# Designing a minibinder for a DNA glycosylase

The surface this binder covers is a patch of helices and loops, rich in acidic side chains with aromatic ones among them. It belongs to DNA-3-methyladenine glycosylase I from Chloroflexota, possibly a single domain of that protein.

Target: MDNHHHKTADEYLEMMSKAVFQAGMSRKVVESKWADTREAFSYFNTSFVSQMTEDDLDTLSNDKRVIRNRPKLDGIVHNARVIIDLISEFGSFELYLRSKTNFPSLVRDLRERFKFLGPQSAYFFLQSVGEEVPDHKSWTKSQM

Starting binder, 66 residues: VTPERRDRKVRRIERFLSAAGELDDRIRRLLEDYRRNGESHVRELRSALKAFGAMGRFLIAILEEA

This is the structural model for those sequences.
Amino acid sequence: MDNHHHKTADEYLEMMSKAVFQAGMSRKVVESKWADTREAFSYFNTSFVSQMTEDDLDTLSNDKRVIRNRPKLDGIVHNARVIIDLISEFGSFELYLRSKTNFPSLVRDLRERFKFLGPQSAYFFLQSVGEEVPDHKSWTKSQM
Amino acid sequence: VTPERRDRKVRRIERFLSAAGELDDRIRRLLEDYRRNGESHVRELRSALKAFGAMGRFLIAILEEA
Repeated sequence: MDNHHHKTADEYLEMMSKAVFQAGMSRKVVESKWADTREAFSYFNTSFVSQMTEDDLDTLSNDKRVIRNRPKLDGIVHNARVIIDLISEFGSFELYLRSKTNFPSLVRDLRERFKFLGPQSAYFFLQSVGEEVPDHKSWTKSQM
Repeated sequence: VTPERRDRKVRRIERFLSAAGELDDRIRRLLEDYRRNGESHVRELRSALKAFGAMGRFLIAILEEA
């Protein structure tokens, strides 16, 4: 019950972005820098992030407290724009997530639309936002 | 600061003002909800206010660039 509250676009963007950074980085390093990263992205306000350009990403990249992986920073801006587009198309991001018939098809669609969101990152993102996920060991085996 | 660089900073800041305006509108709705219903959405209001502050700090960083 308590894990079924409505999530905003900004919450989806933040959790997706965390999953993007956790791919290929120590989870502890990502966690240690997350407060500063959240601040630098204006708490992942989706409209604000979607409007960032190369100059704004340069501003972010000069902040030593932020996770400085420029391709992933570029990817986060792209992903914000995709979230906006999906909300426009489906009415909410929750409705988009519920529009797919099964977990593999949802993950496939996420991987096609979003940058740096591989099968494991998509799994952890969906888990973090309260979506039902299959057994992780079974999922990992199915993606080999 | 040259007039060209100043104009570029202005255009960058102006691009974000629509997002700031949308957040202002959301904060006003959350304040109305707070007035009517009390604490039920205080976490959302707090988060929106923090985002608003963080936006301001980012725009100041643009303004202060060499």

The binder's first helix lays arginines beside the target's Asp55 and Asp56, while its second crosses the target's Ser42 and Tyr43. Both reach the target's Phe48.

Every structure and outcome here is a computational prediction, not a measurement. All replacements are in the binder. Each mutant is compared with the parent sequence, the best design so far, and is carried forward only if it improves on it.

## 1. Val42→Ala

After Val42→Ala, is the binder predicted to attach better? No, about as before. Neither side chain makes steady contact with the target from this spot in the second helix, so trimming it probably costs nothing at the interface. The parent sequence stays.

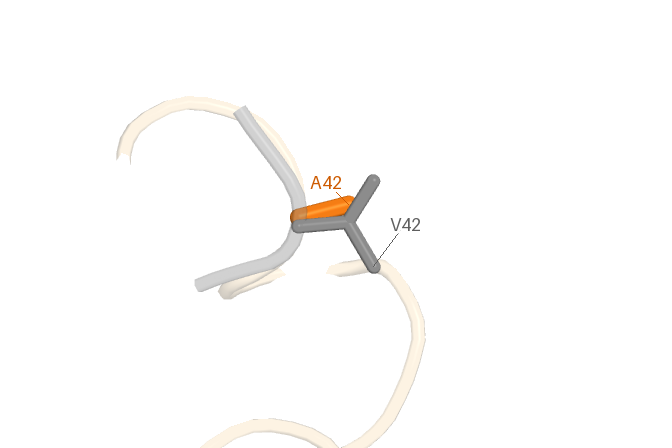
Val42→Ala has no target residue close enough to draw; these close-ups show old side chains in gray, new ones in orange and target residues in blue. Only one of the repeated predictions is pictured each time, with dashes for its possible hydrogen bonds; the text counts only contacts that most of the models share.

## 2. Ser47→Arg

Does the Ser47→Arg mutant still hold on as well in the model? Yes, and even better. The short serine in the second helix has no steady partner. Arginine reaches the target, forming a salt bridge with Glu14, packing against Glu11 and Tyr43, and hydrogen-bonding to the Tyr43 backbone. These gains apparently outweigh the like charge of the target's nearby Arg38. This mutant becomes the parent sequence.

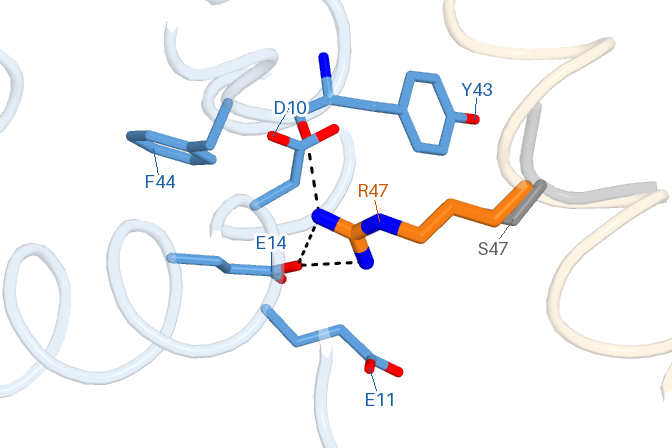
Ser47→Arg with the target's Glu11, Glu14 and Tyr43.

## 3. Lys50→Phe + Met55→Leu + Phe58→Lys

Is it true that Lys50→Phe + Met55→Leu + Phe58→Lys would impair predicted recognition? True, and severely: no reliable complex emerges. In the parent sequence, Lys50 rests on the target's Tyr43, Met55 on its Asn45 and Phe48, and Phe58 on a largely oily patch including Phe48, Met52 and Leu60. A charged lysine plausibly suits that patch poorly, though the replacements share the blame.

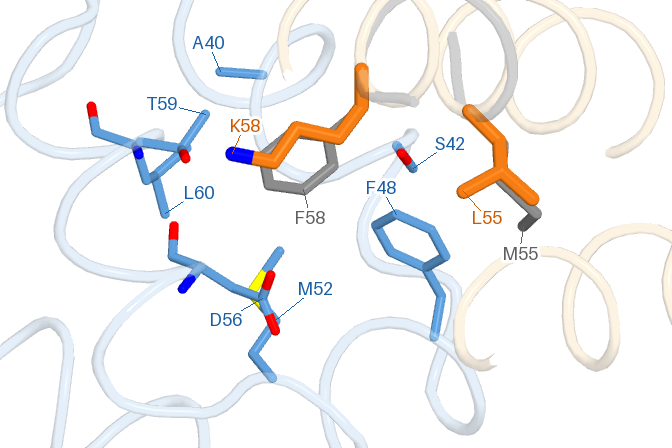
Phe58→Lys and Met55→Leu, overlaid on the parent's pose near the target's Phe48, Met52 and Leu60.

## 4. Ala19→Arg + Glu44→Asp + Ala51→Leu

For predicted binding, is Ala19→Arg + Glu44→Asp + Ala51→Leu an upgrade or a downgrade? A large downgrade. Arg19 keeps alanine's contacts with the target's Ser47 and Phe48, Asp44 loses a faint touch on its Thr8, and Leu51 trades its Tyr43 for Ser42 and Asn45. The binder's Ser18, Glu22 and Arg26 also lose polar contacts, suggesting that added bulk shifts the fit.

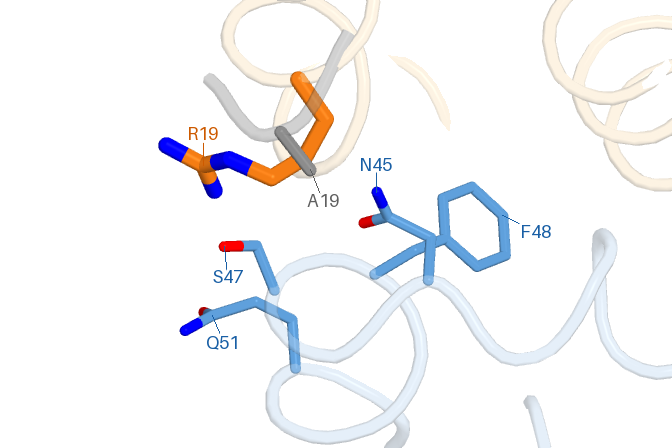
Ala19→Arg with the target's Ser47 and Phe48.

## 5. Arg47→Glu

Before we order Arg47→Glu, should we expect it to hurt binding? Yes, predicted binding suffers. Glutamate pairs with the target's Arg38 but gives up arginine's contacts with Glu11, Glu14 and Tyr43, and the binder's Ser18 loses a hydrogen bond. With the target's acids so close, positive charge seems the better match, so Arg47 stays.

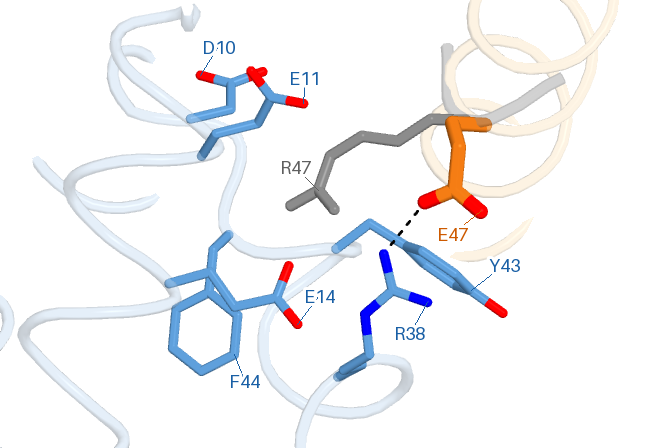
Arg47→Glu with the target's Glu11, Glu14 and Arg38.

## 6. Ala51→Gly + Ala54→Leu + Phe58→Val

Does the modelled binder attach better after Ala51→Gly + Ala54→Leu + Phe58→Val? No, far less well, with no dependable placement. Both original alanines lie against the target's Tyr43, and Ala54 also meets its Glu39 and Ser42. Glycine may loosen the second helix, leucine may crowd the surface, and valine may underfill the phenylalanine's patch; we cannot separate these effects.

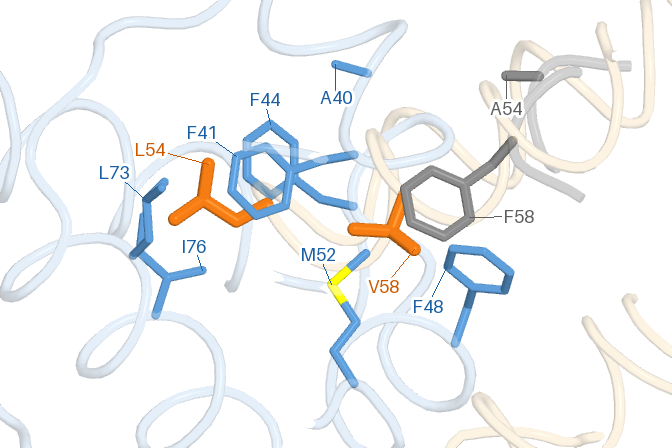
Phe58→Val and Ala54→Leu, overlaid on the parent's pose with the target's Phe44, Phe48 and Met52.

## 7. Arg12→Tyr + Phe16→Trp + Ser18→Gly

Is the Arg12→Tyr + Phe16→Trp + Ser18→Gly mutant expected to hold on as well? No, far less well, and its position is uncertain. In the parent's first helix, Arg12 engages the target's Asp55, Asp56 and Thr59, Phe16 sits against its Phe48 and Met52, and Ser18 hydrogen-bonds to its Gln51. Lost charge, a larger ring and a more flexible backbone could each contribute.

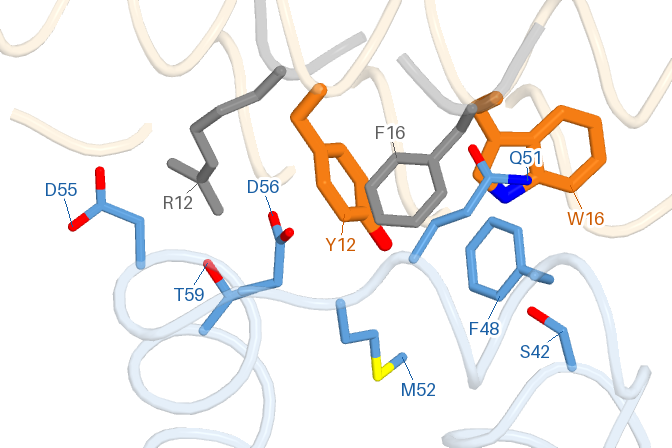
Arg12→Tyr and Phe16→Trp, overlaid on the parent's pose near the target's Phe48, Asp55 and Asp56.

## 8. Arg15→Ser + Arg43→Phe + Ile62→His

Would it be true to say that Arg15→Ser + Arg43→Phe + Ile62→His impairs modelled recognition? Yes, greatly. Arg15 bonds to the target's Gln51, Thr53 and Asp56, whereas serine merely rests on Gln51. Phe43 loses arginine's glancing contact with the target's His5, and His62 gains a hydrogen bond to its Thr59. The binder's Phe16 loses much of its packing too, so the first helix may be unseated.

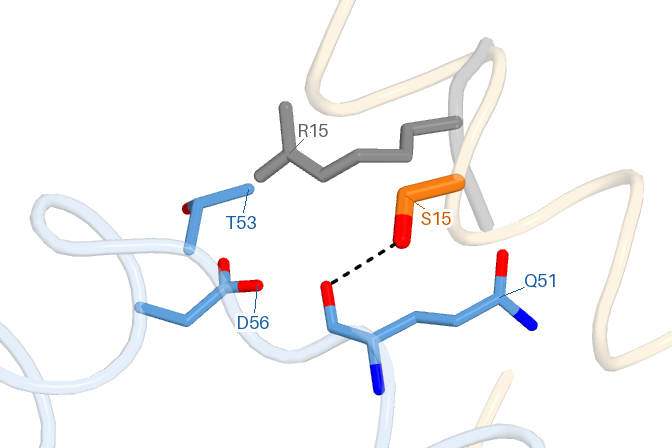
Arg15→Ser with the target's Gln51, Thr53 and Asp56.

## 9. Asn37→Asp + Lys50→Glu + Glu64→Asp

Is Asn37→Asp + Lys50→Glu + Glu64→Asp a predicted upgrade or downgrade? Neither; it is a sideways move. Binder positions 37 and 64 have no steady partners before or after. Glu50 leans on the target's Tyr43 as lysine does, suggesting that this contact depends more on the side chain's carbon stem than on its charge. The parent sequence is unchanged.

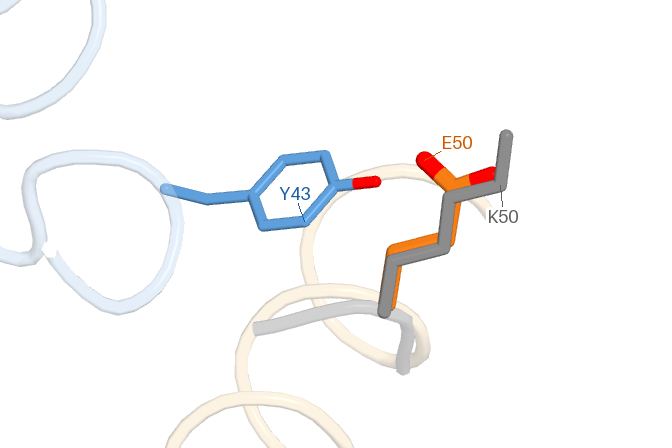
Lys50→Glu with the target's Tyr43.

## 10. Arg47→His + Ala54→Ile + Arg57→Lys

If we make Arg47→His + Ala54→Ile + Arg57→Lys, does predicted binding suffer? Yes, badly, and no convincing pose remains. Histidine is shorter than arginine and mostly uncharged, a poor substitute opposite the target's Glu14. Isoleucine adds branched bulk where alanine lies close to the surface. Lysine preserves the charge that pairs with the target's Glu39, but no replacement is isolated here.

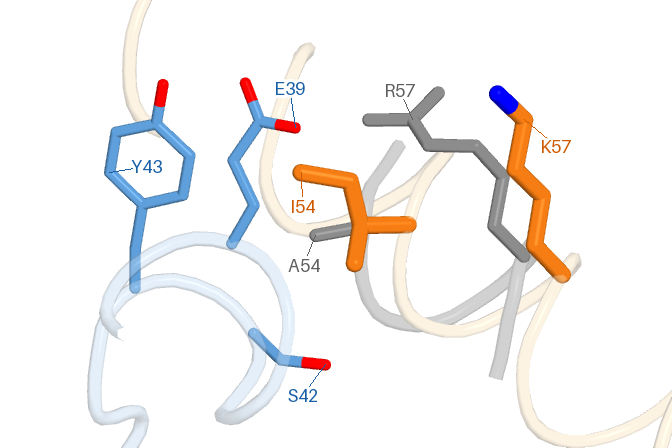
Ala54→Ile and Arg57→Lys with the target's Glu39, Ser42 and Tyr43.

## 11. Arg12→Val + Ala54→Gly + Ile62→Ala

Should we expect better attachment after Arg12→Val + Ala54→Gly + Ile62→Ala? No, the prediction is much worse. Valine keeps none of Arg12's bonds to the target's Asp55, Asp56 and Thr59. Gly54 only grazes the target's Ser42, and Ala62 loses a marginal touch on its Asp56. The binder's Arg15 and Phe16 also shed contacts, so shrinking these side chains seems to loosen both helices' grip.

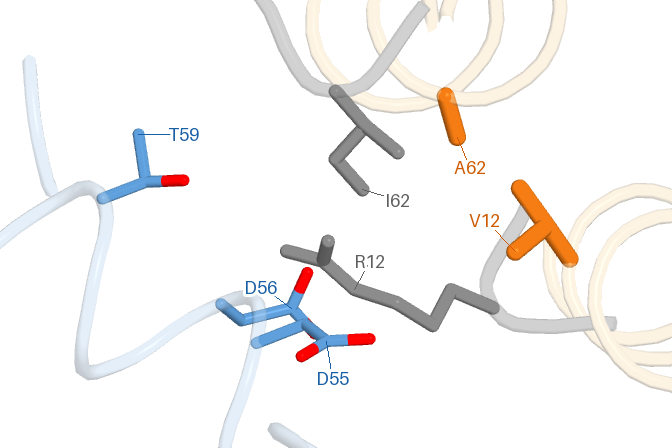
Arg12→Val and Ile62→Ala with the target's Asp55, Asp56 and Thr59.

## 12. Arg12→Asn + Ala51→His + Ala54→Ile

Does the Arg12→Asn + Ala51→His + Ala54→Ile mutant keep its modelled hold? No, it holds far less well, without a trustworthy pose. Asparagine can hydrogen-bond but cannot form arginine's salt bridge with the target's Asp56. Meanwhile, both alanines facing the target's Tyr43 grow much larger. Lost attraction, crowding or both could be responsible.

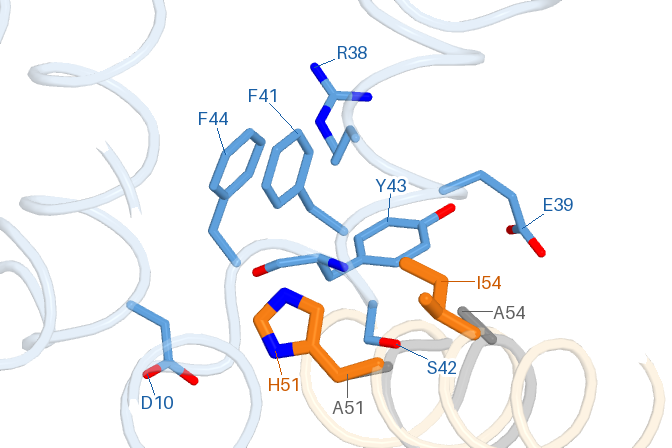
Ala54→Ile and Ala51→His, overlaid on the parent's pose near the target's Glu39, Ser42 and Tyr43.

## 13. Met55→Thr

True or false: Met55→Thr would impair predicted recognition? True, so strongly that the binder cannot be placed reliably. Met55 packs against the target's Asn45 and Phe48 and has a backbone hydrogen bond with its Ser42. Threonine is shorter, polar and less suited to a helix. Since this replacement comes alone, methionine's long, flexible, nonpolar side chain looks important.

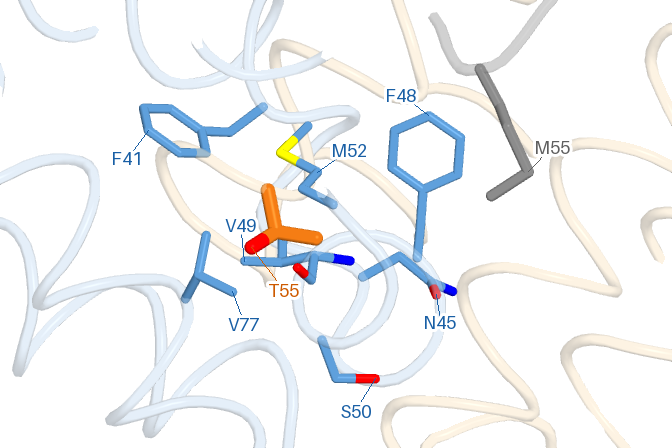
Met55→Thr, overlaid on the parent's pose near the target's Asn45 and Phe48.

## 14. Phe16→Ile + Ser18→Ala + Met55→His

Does Phe16→Ile + Ser18→Ala + Met55→His upgrade or downgrade modelled binding? It is a steep downgrade, leaving the pose unresolved. The binder's Phe16 and Met55 both cover the target's Phe48, and a smaller isoleucine and a rigid, polar histidine probably cover it poorly. Alanine also lacks the hydroxyl that bonds to the target's Gln51. Their individual costs are unknown.

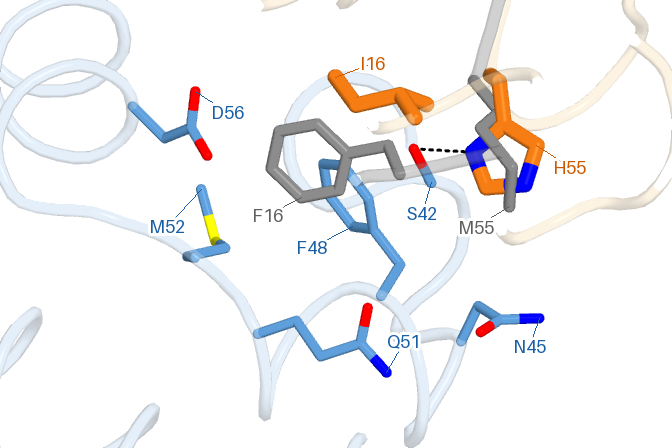
Phe16→Ile and Met55→His with the target's Asn45, Phe48 and Met52.

## 15. Glu22→Arg

Before Glu22→Arg goes on our order sheet, is it predicted to hurt binding? Yes, heavily, and no credible complex forms. Glu22, in the first helix, hydrogen-bonds to the target's Ser47. Arginine is longer and donates hydrogen bonds where glutamate accepts them. One lost bond hardly explains so large an effect, but extra positive charge is evidently not welcome everywhere on this acidic surface.

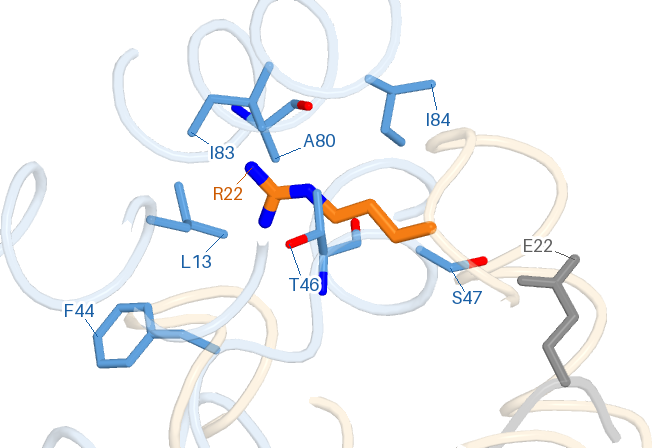
Glu22→Arg, overlaid on the parent's pose with the target's Thr46 and Ser47.

## 16. Ala51→Leu

With Ala51→Leu alone, is the binder predicted to attach better? No, far less well. Leucine keeps the contact with the target's Tyr43 and adds Ser42 and Asn45, yet the binder's Arg47 and Ser18 lose their hydrogen bonds. The larger side chain may wedge the partners out of alignment. This replacement could by itself account for mutant 4's decline.

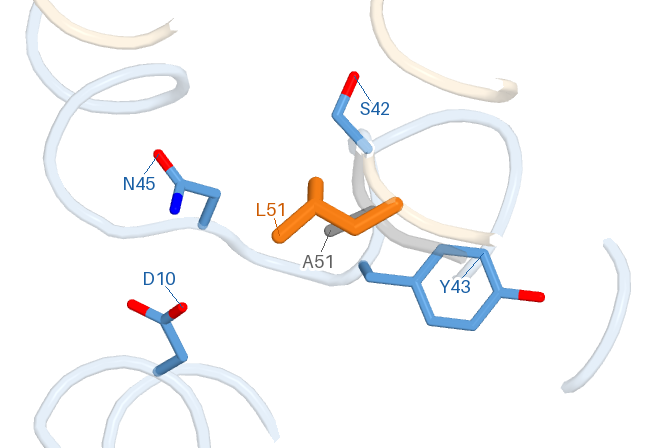
Ala51→Leu with the target's Ser42, Tyr43 and Asn45.

## 17. Arg5→Thr + Ala19→Val + Arg57→Lys

Does the Arg5→Thr + Ala19→Val + Arg57→Lys mutant still hold on as well in the model? Yes, and even better. Binder position 5 has no steady contact either way. Val19 offers more nonpolar surface to the same target residues, Ser47 and Phe48, and Lys57 keeps the salt bridge to Glu39. The binder's Arg12 and Met55 gain packing, while its Arg15 and Ser18 each lose a hydrogen bond. A snugger fit is plausible, but no single replacement can claim the credit. All three enter the parent sequence.

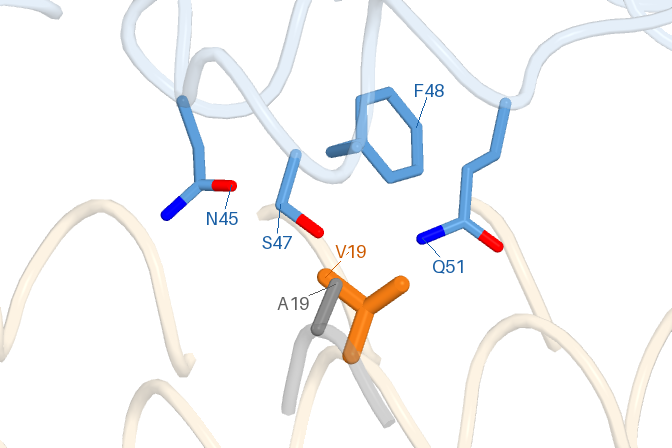
Ala19→Val with the target's Ser47 and Phe48.

## 18. Leu23→Tyr + Lys50→Asn + Ala51→Thr

Is it true that Leu23→Tyr + Lys50→Asn + Ala51→Thr would impair computed recognition? True, by a wide margin. None of the new side chains makes steady contact. Lys50's packing on the target's Tyr43 disappears, as do the light touches of Leu23 and Ala51, and the binder's Val19 slips off the target's Phe48. Asparagine may be too short and threonine too bulky, though neither is tested alone.

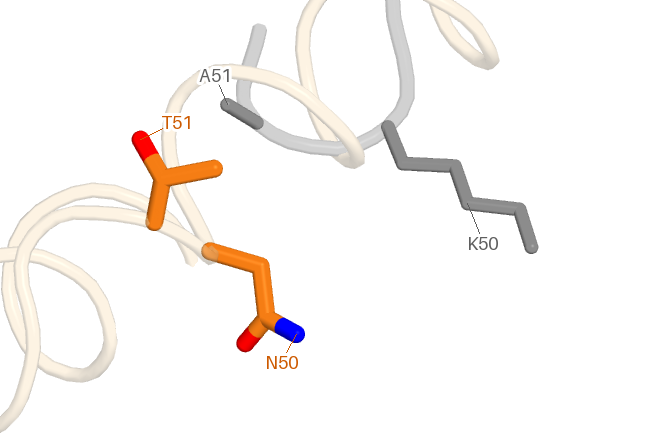
Ala51→Thr and Lys50→Asn, with the old binder overlaid on the new pose and no target residue close enough to draw.

## What this target wants

The best design is mutant 17, which carries Arg5→Thr + Ala19→Val + Ser47→Arg + Arg57→Lys. It is predicted to bind better than the starting design, with a confidently modelled interface.

Final binder: VTPETRDRKVRRIERFLSVAGELDDRIRRLLEDYRRNGESHVRELRRALKAFGAMGKFLIAILEEA

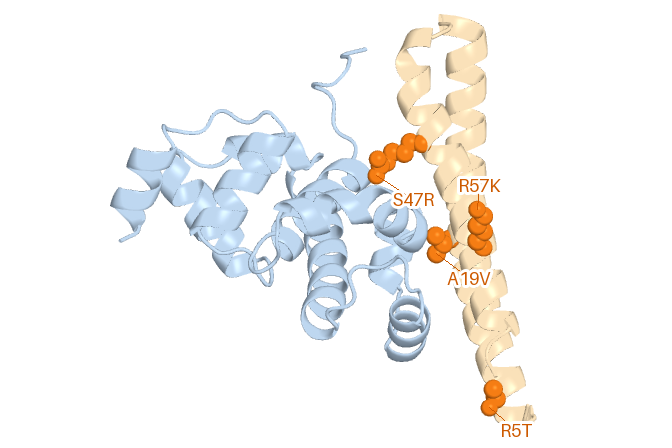
The whole final complex, with the target in pale blue, the binder in pale orange and side chains that differ from the start as orange spheres.

The predictions favor a nonpolar center, with the binder's Phe16, Val19, Met55 and Phe58 gathered on the target's Phe48. The evidence is most direct for methionine at 55; the others change only in combinations.

Around that center, they favor long, positive side chains facing acids. The binder's Arg8, Arg12 and Arg15 meet the target's Asp55 and Asp56, Arg26 meets Asp10, Arg43 meets Glu11, and Lys57 meets Glu39. The binder's Arg47, reaching the target's Glu14, is the one gain traced to a single replacement.

Near the target's Ser42 and Tyr43, the models favor alanine at binder positions 51 and 54, while position 50 tolerates either lysine or glutamate. Binder position 22 is best left as glutamate, bonded to the target's Ser47.

The predictions argue against bulk at binder position 51, threonine at 55, and charge reversal at 22 or 47. They also disfavor every combination tried that removes Arg12, Arg15, Phe16, Ala54 or Phe58.